Fitting a helical minibinder to a thioredoxin domain-containing protein

An acidic surface made largely of loops poses a chemical problem for a binder. Its carboxylates and exposed backbone groups are well served by water, so any that become buried need new polar partners, while nonpolar side chains must find something to rest on. The site considered here, on a thioredoxin domain-containing protein from Venturia, combines such loops with a short stretch of helix.

The target sequence is: MSLPVSTDSPTDLIAFLEAEPHPKYLVVYASPRPADGLSWCGDCRRAEPLISEKLVGEREGRVRVVLAGDEGEWRSPTNPYRKSPFLITALPTIIKVTQQQHASENHCCTDGQCSIDEEADGTVWTRLVEEDCFDEGKLEEFLREGKGDGR

The starting minibinder, 91 residues long, is: SSEFEELKKQGMTLKQIIQYFFNKYMNEAKSKGMSPSLKRLIRRYFRHLYNNAPYLPEEFVKEFVEQLQDLLAEGNSERIFKFIIKMEMLQ

Predicted complex (target, then binder):
Amino acid sequence: MSLPVSTDSPTDLIAFLEAEPHPKYLVVYASPRPADGLSWCGDCRRAEPLISEKLVGEREGRVRVVLAGDEGEWRSPTNPYRKSPFLITALPTIIKVTQQQHASENHCCTDGQCSIDEEADGTVWTRLVEEDCFDEGKLEEFLREGKGDGR
Amino acid sequence: SSEFEELKKQGMTLKQIIQYFFNKYMNEAKSKGMSPSLKRLIRRYFRHLYNNAPYLPEEFVKEFVEQLQDLLAEGNSERIFKFIIKMEMLQ
């Protein structure tokens, strides 16, 4: 069973990745060839069954899968997935988005006065790429979720 | 007649105006129970505006705060979230 391909815009994908609950995942594959319906990227074809196996089910609501385009579209420097914040340079790529720190929310405002200069929580974007995506040990380690994994 | 223009008439700098609206809108977001992620996005974008104030047209900041005011009044967190993300992508 495979994960469905999203048609969300880059803006909608960023909104999804930034929103709770975390971690969130974005999986980026090379697009299928018209001739046979298979991704033009051999690593993508090899990685897809394992990635799907690990992400289908419990995590599925926190996952989006997108296609980076055909070979020409992928080579273009204007490809949206090559640009910030995605910054993808290889296929396949899994982006994992986690919250950096939660404790500062209570400290961002004092006596009804909120300071812009206070340190704020953010999200951390980490990536697993190419053949690492079908190395089961590396994939499992990359997909490990903090508090839930230890128990 | 707008609140932005009133603050300018009082002599506030653009940085001071940005700080004023940040404080106002962050308190409103807290009072409406908006998510930590949404409050983080609001803070992150206001920090960008504040740090880049010398290089920003005042009208850009005015339009941003007025649009955000309308969205906060609606109370639709998803629309606010997408609006902030869209603004960040333009930068």

All structures and outcomes below come from computational prediction, and real binding may differ.

In the starting model, binder helices 2 and 3 meet the target loop from G112 to G122, and helix 3 also reaches target E18. Binder helix 5 lies against the target helix running from T11 to E18. Each mutant is built on the best design so far, called the current lead, and compared with it.

The mutant F81M scores above the starting design. In binder helix 5, the phenylalanine lies across target A15, E18 and A19, whereas the methionine touches only A15. Elsewhere, binder S37 gains a hydrogen bond to the backbone of target E20, L41 meets target E18, and K82 meets target T11. A flexible side chain may let the neighbouring helices settle better than a rigid ring does. F81M is carried forward.

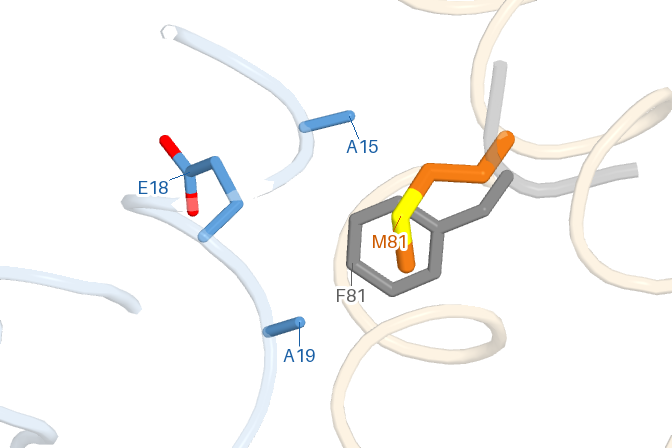
F81M beside target A15, E18 and A19, with the old side chain in gray, the new one in orange and target residues in blue. Here and below, any dashes link polar atoms that lie close in one sampled model; only those that persist from model to model count as bonds in the text.

For Y50M/I85Y, predicted binding is far weaker. In the current lead, Y50 of helix 3 covers target I116, and I85 of helix 5 sits against target T11, I14 and A15. The mutant cannot be placed reliably on the target. Removing a ring from one nonpolar contact and crowding one into another could each be costly, and the pair is discarded.

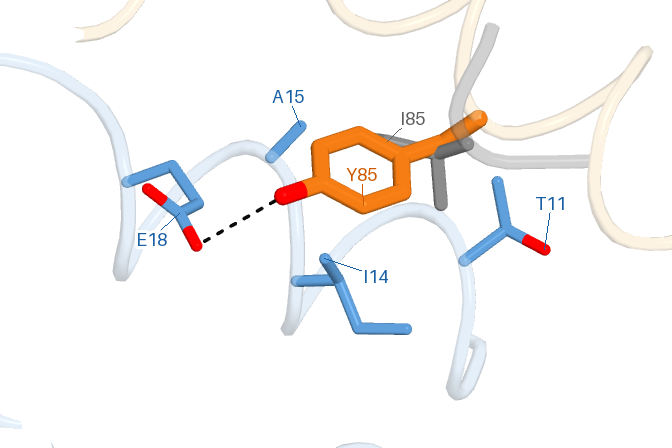
I85Y with target T11, I14, A15 and E18.

K39S leaves predicted affinity essentially unchanged. The lysine, in helix 3, only grazes target E105, and the serine makes no lasting contact. Binder S37 also loses its bond to the backbone of target E20. Despite its complementary charge, the lysine seems to contribute little, and the current lead stays as it is.

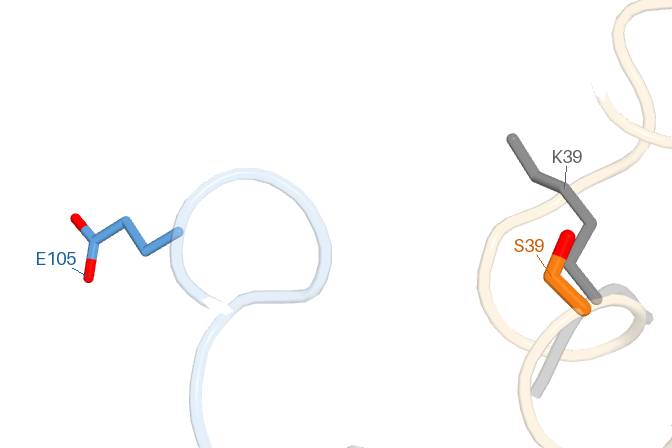
K39S near target E105.

With L41V/R47N, predicted affinity is higher. Both positions are in helix 3. Valine largely withdraws from target E18, which the leucine contacts. R47 bonds to the backbone of target E118 and lies against E119, while the shorter asparagine bonds to the backbone of target I116. Binder S37 trades its bonds to the target backbone for one to Q99, and R40 gains contact with target A120. A compact amide may suit this loop, although either mutation could account for the gain. Both enter the current lead.

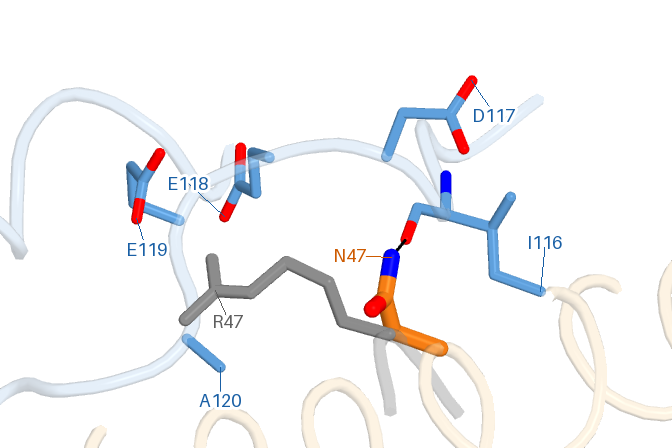
R47N beside the target loop from I116 to A120.

The mutant I18L/N47Q scores far below the current lead. Position 18, in binder helix 2, only brushes target I116 as either isomer. Glutamine at 47 touches I116 and bonds to the backbone of both I116 and E118. Binder Q19 and V41 also gain contacts, while R40 loses target A120. An apparently richer interface does not explain so large a fall, and neither mutation is kept.

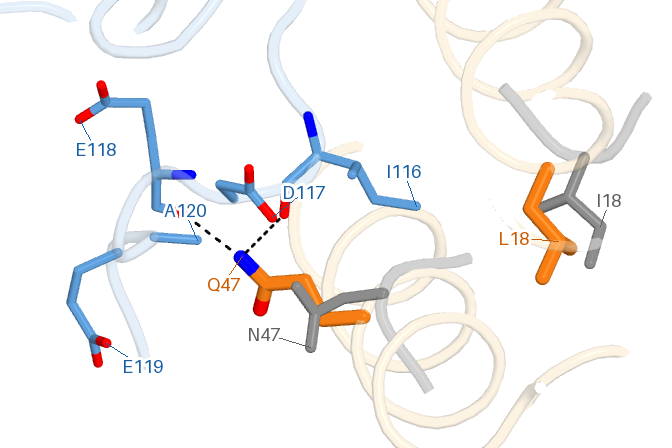
N47Q and I18L with target residues I116 to A120.

Predicted binding is also far weaker for V41K/N47T, for which the model finds no dependable arrangement. A lysine replacing V41 might be expected to pair with nearby target E18, but there is no evidence that it does. Threonine is shorter than asparagine and may fail to reach the backbone of target I116. The two effects cannot be separated, and the current lead stands.

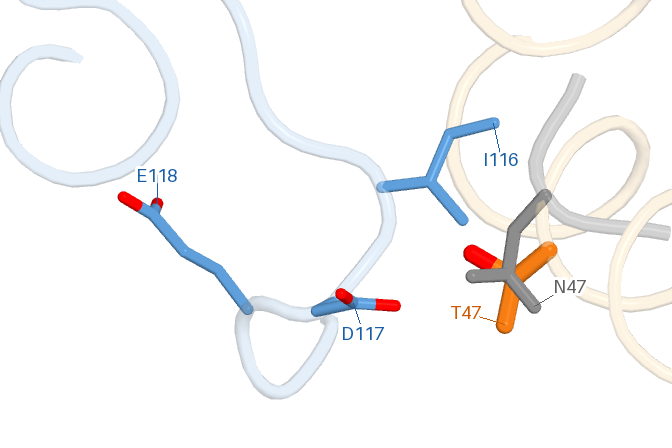
N47T next to target I116, D117 and E118.

N47Q alone gives lower predicted affinity. Glutamine again keeps the bond to target I116 and adds one to the E118 backbone, and binder R40 again loses target A120. The extra methylene may shift how the loop sits against helix 3, so an added hydrogen bond need not be a gain. The drop is smaller than for I18L/N47Q, suggesting that I18L carries a cost of its own in that pair. Asparagine is retained.

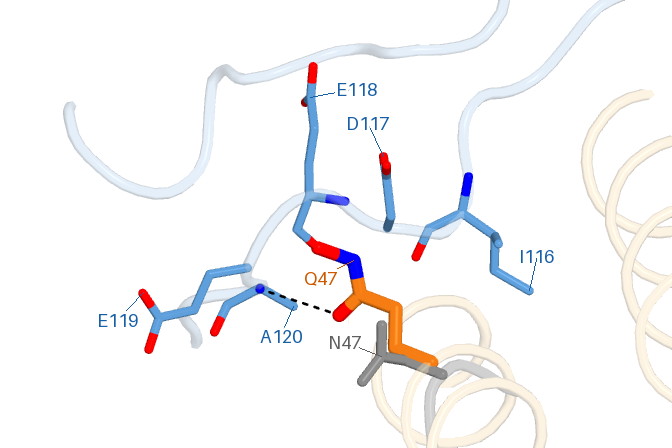
N47Q with target residues I116 to A120.

N23F/S37L scores far below the current lead and has no well-defined binding mode. N23, in helix 2, bonds to the backbone of target G112 and C114, while S37, in helix 3, bonds to target E20 and Q99. Neither replacement side chain can form hydrogen bonds, so these target groups would probably be covered without compensation. Both polar residues stay.

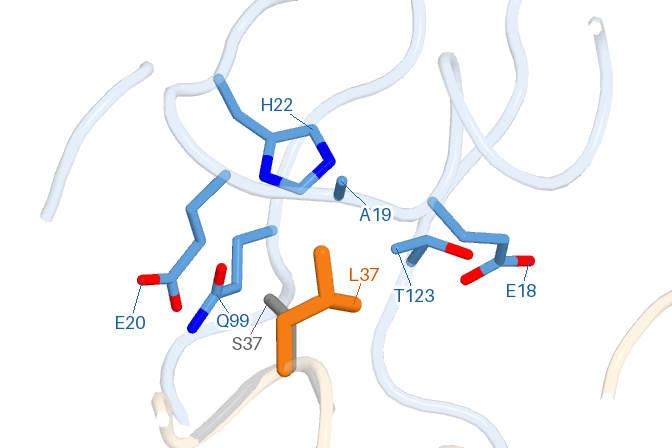
S37L, laid onto the earlier design's pose, among target E18, E20, H22 and Q99.

For F22H/Y50F, predicted affinity is much lower, and the position of the binder becomes uncertain. F22, in helix 2, spans target C114, S115 and I116, and Y50 also rests on I116. Histidine offers a smaller, more polar ring to this partly nonpolar patch, while phenylalanine at 50 removes only a hydroxyl. The first looks the more disruptive, but that is a chemical inference. The pair is dropped.

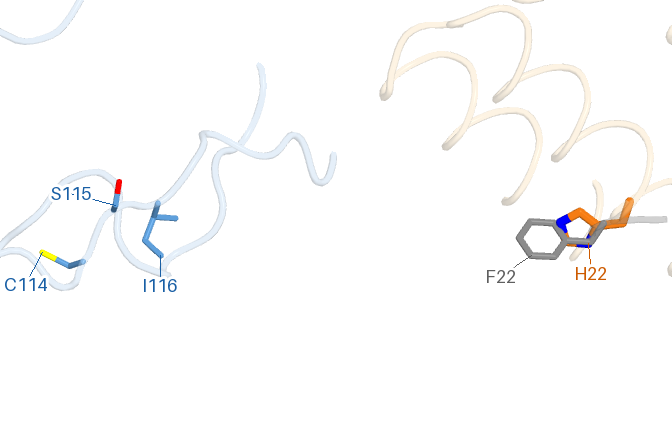
F22H against target C114, S115 and I116.

The helix 3 mutant S37T/R43N has far weaker predicted binding. Threonine touches target E18 in place of the serine's bonds to E20 and Q99. Asparagine bonds to the backbone of target D117, where arginine reaches that of S115. Binder M81 loses target A15 and E18, while K82 gains a salt bridge to target D12. These distant changes suggest that the binder has shifted as a whole, and the mutant is set aside.

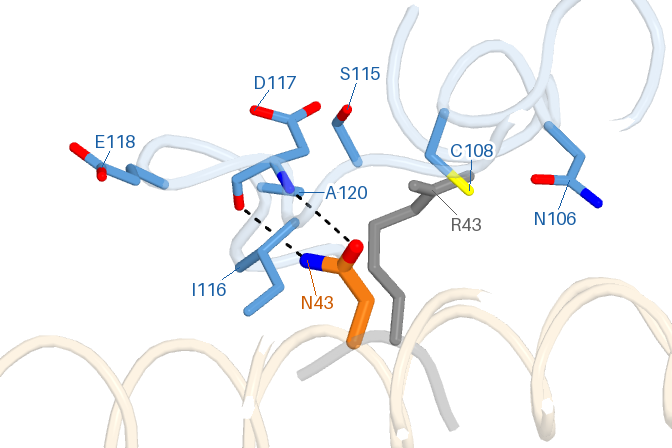
R43N with target residues including S115, I116, D117 and A120.

S35T/R40S scores above the current lead. In the loop before helix 3, threonine settles against target E20, which the serine scarcely reaches. In the helix itself, R40 lies on target A120 and G122 without a salt bridge, whereas S40 forms a hydrogen bond to target D121. Binder V41 also gains contact with target E18. A well-placed hydroxyl may serve better here than an unpaired charge, though the credit cannot be divided. Both mutations are carried forward.

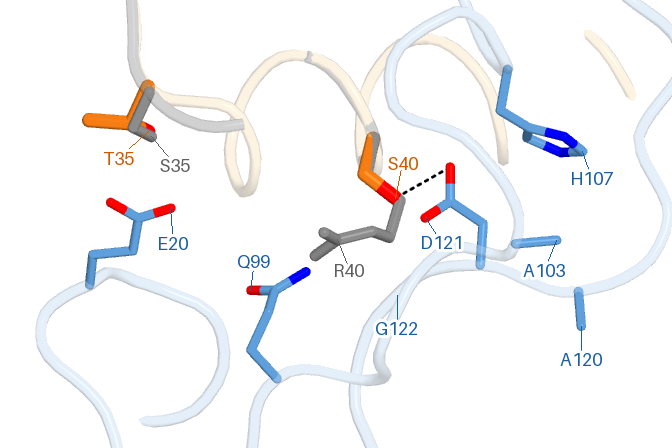
R40S and S35T with target residues including E20, A120, D121 and G122.

With P36K/I85G, predicted affinity falls far below that of the current lead, and no reliable complex emerges. P36, at the start of helix 3, makes only marginal contact with target E20. Glycine at 85 removes the side chain that covers target T11, I14 and A15, and it also tends to destabilize helices. That could explain the loss, but the lysine may contribute too. Neither is adopted.

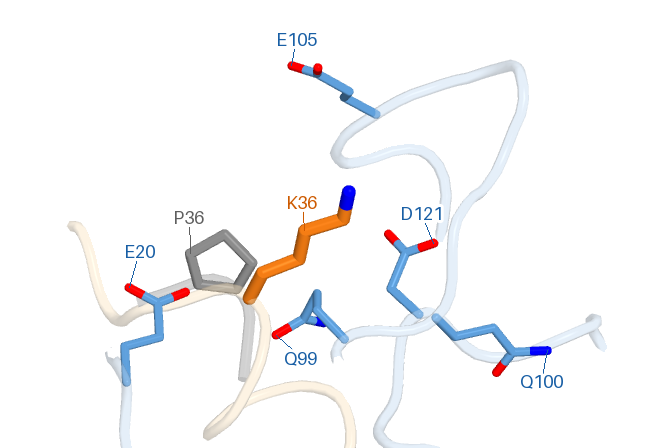
P36K near target E20, Q99 and D121.

Predicted binding is much weaker for S37R/F46H, whose placement is likewise uncertain. S37 now bonds to target E20 through both backbone and side chain, a close fit that may leave no room for arginine despite its favorable charge. Histidine at 46, also in helix 3, makes a nonpolar contact with target I116 more polar. Either could be responsible, and the current lead is unchanged.

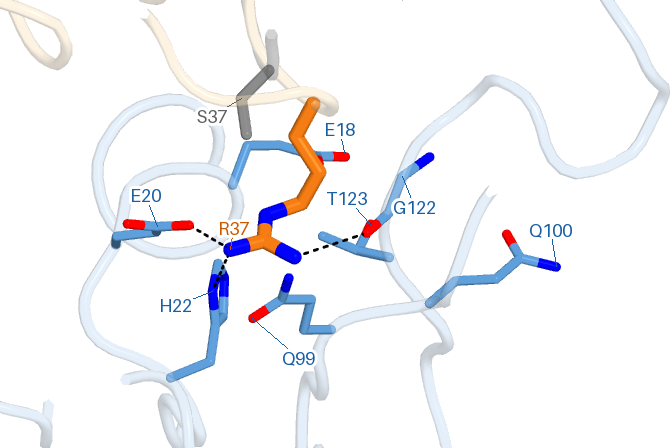
S37R among target residues including E18, E20, H22 and Q99.

The single mutant K82E scores far below the current lead. K82, in helix 5, lies against target D12, and with glutamate the model no longer settles on a binding mode. Repulsion between neighbouring carboxylates is the likely cause. Unlike the peripheral K39, this lysine sits where its identity appears to matter, and it is kept.

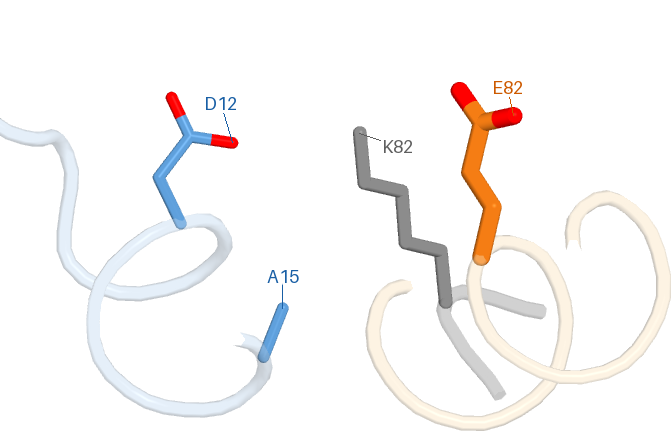
K82E beside target D12 and A15.

T35L/M81Q has much lower predicted affinity and cannot be positioned with confidence. Leucine puts a larger, wholly nonpolar group where threonine meets target E20. M81 by now covers target A15, E18 and A19, and glutamine would bring a polar amide against those alanine methyl groups. Both changes seem to mismatch the local chemistry, and neither is retained.

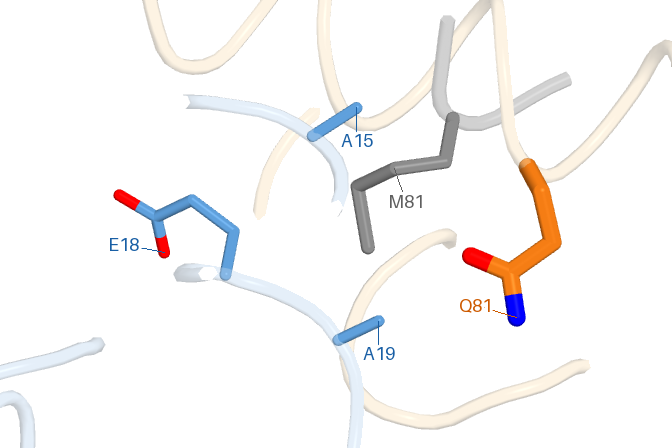
M81Q, laid onto the earlier design's pose, with target A15, E18 and A19.

For P36H/L56E, predicted binding is stronger. Where proline only skims target E20, histidine lies against target Q99 and D121 and forms a hydrogen bond to D121. Position 56, in a binder loop, has no persistent target contact as either residue. The histidine is therefore the more obvious explanation, although an indirect effect of L56E cannot be excluded. Both are kept.

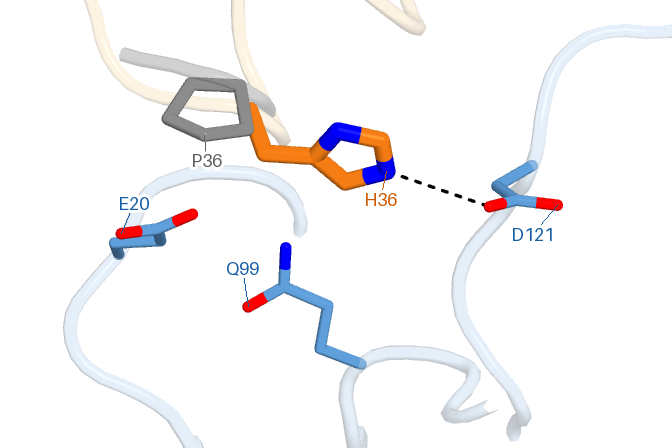
P36H with target E20, Q99 and D121.

This mutant is the best design overall. It combines S35T/P36H/R40S/L41V/R47N/L56E/F81M, scores far above the starting design and has a confidently predicted interface.

Its sequence is: SSEFEELKKQGMTLKQIIQYFFNKYMNEAKSKGMTHSLKSVIRRYFNHLYNNAPYEPEEFVKEFVEQLQDLLAEGNSERIMKFIIKMEMLQ

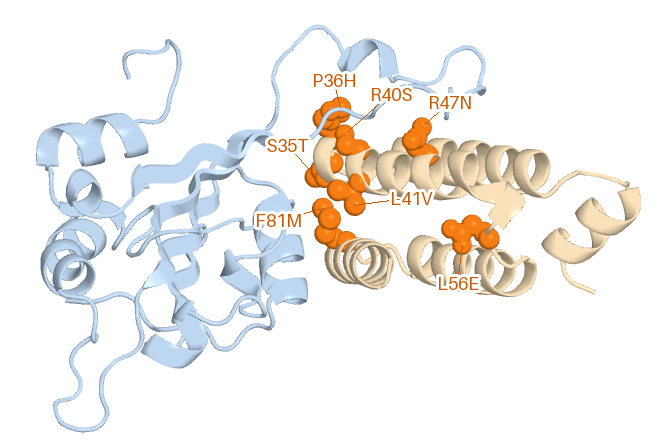
The whole final complex, with the target in pale blue, the binder in pale orange and side chains that differ from the start as orange spheres.

The predictions favor a binder that covers the nonpolar spots of this target and gives the surrounding backbone polar partners of the right length. Aromatic F22, F46 and Y50 gather around target I116, and M26 covers target C114. Binder Q19, N23, N27, R43 and N47 bond to the target backbone between G112 and I116, with asparagine preferred to glutamine at 47. On the target helix, the favored partners for I14, A15 and A19 are the nonpolar, nonaromatic M81, I85 and M89.

At the acidic residues, the predictions favor compact polar side chains, with binder T35 and S37 at target E20 and H36 at target D121, along with serine at 40. Positive charge is placed selectively, with binder R44 at target E18 and K82 at target D12. The clearest things to avoid are an acid at 82 and the longer amide at 47. Paired mutants also argue, less directly, against enlarging S37, removing the polar groups of N23 or T35, shortening R43, making the nonpolar contacts more polar, and putting either a ring or glycine at 85.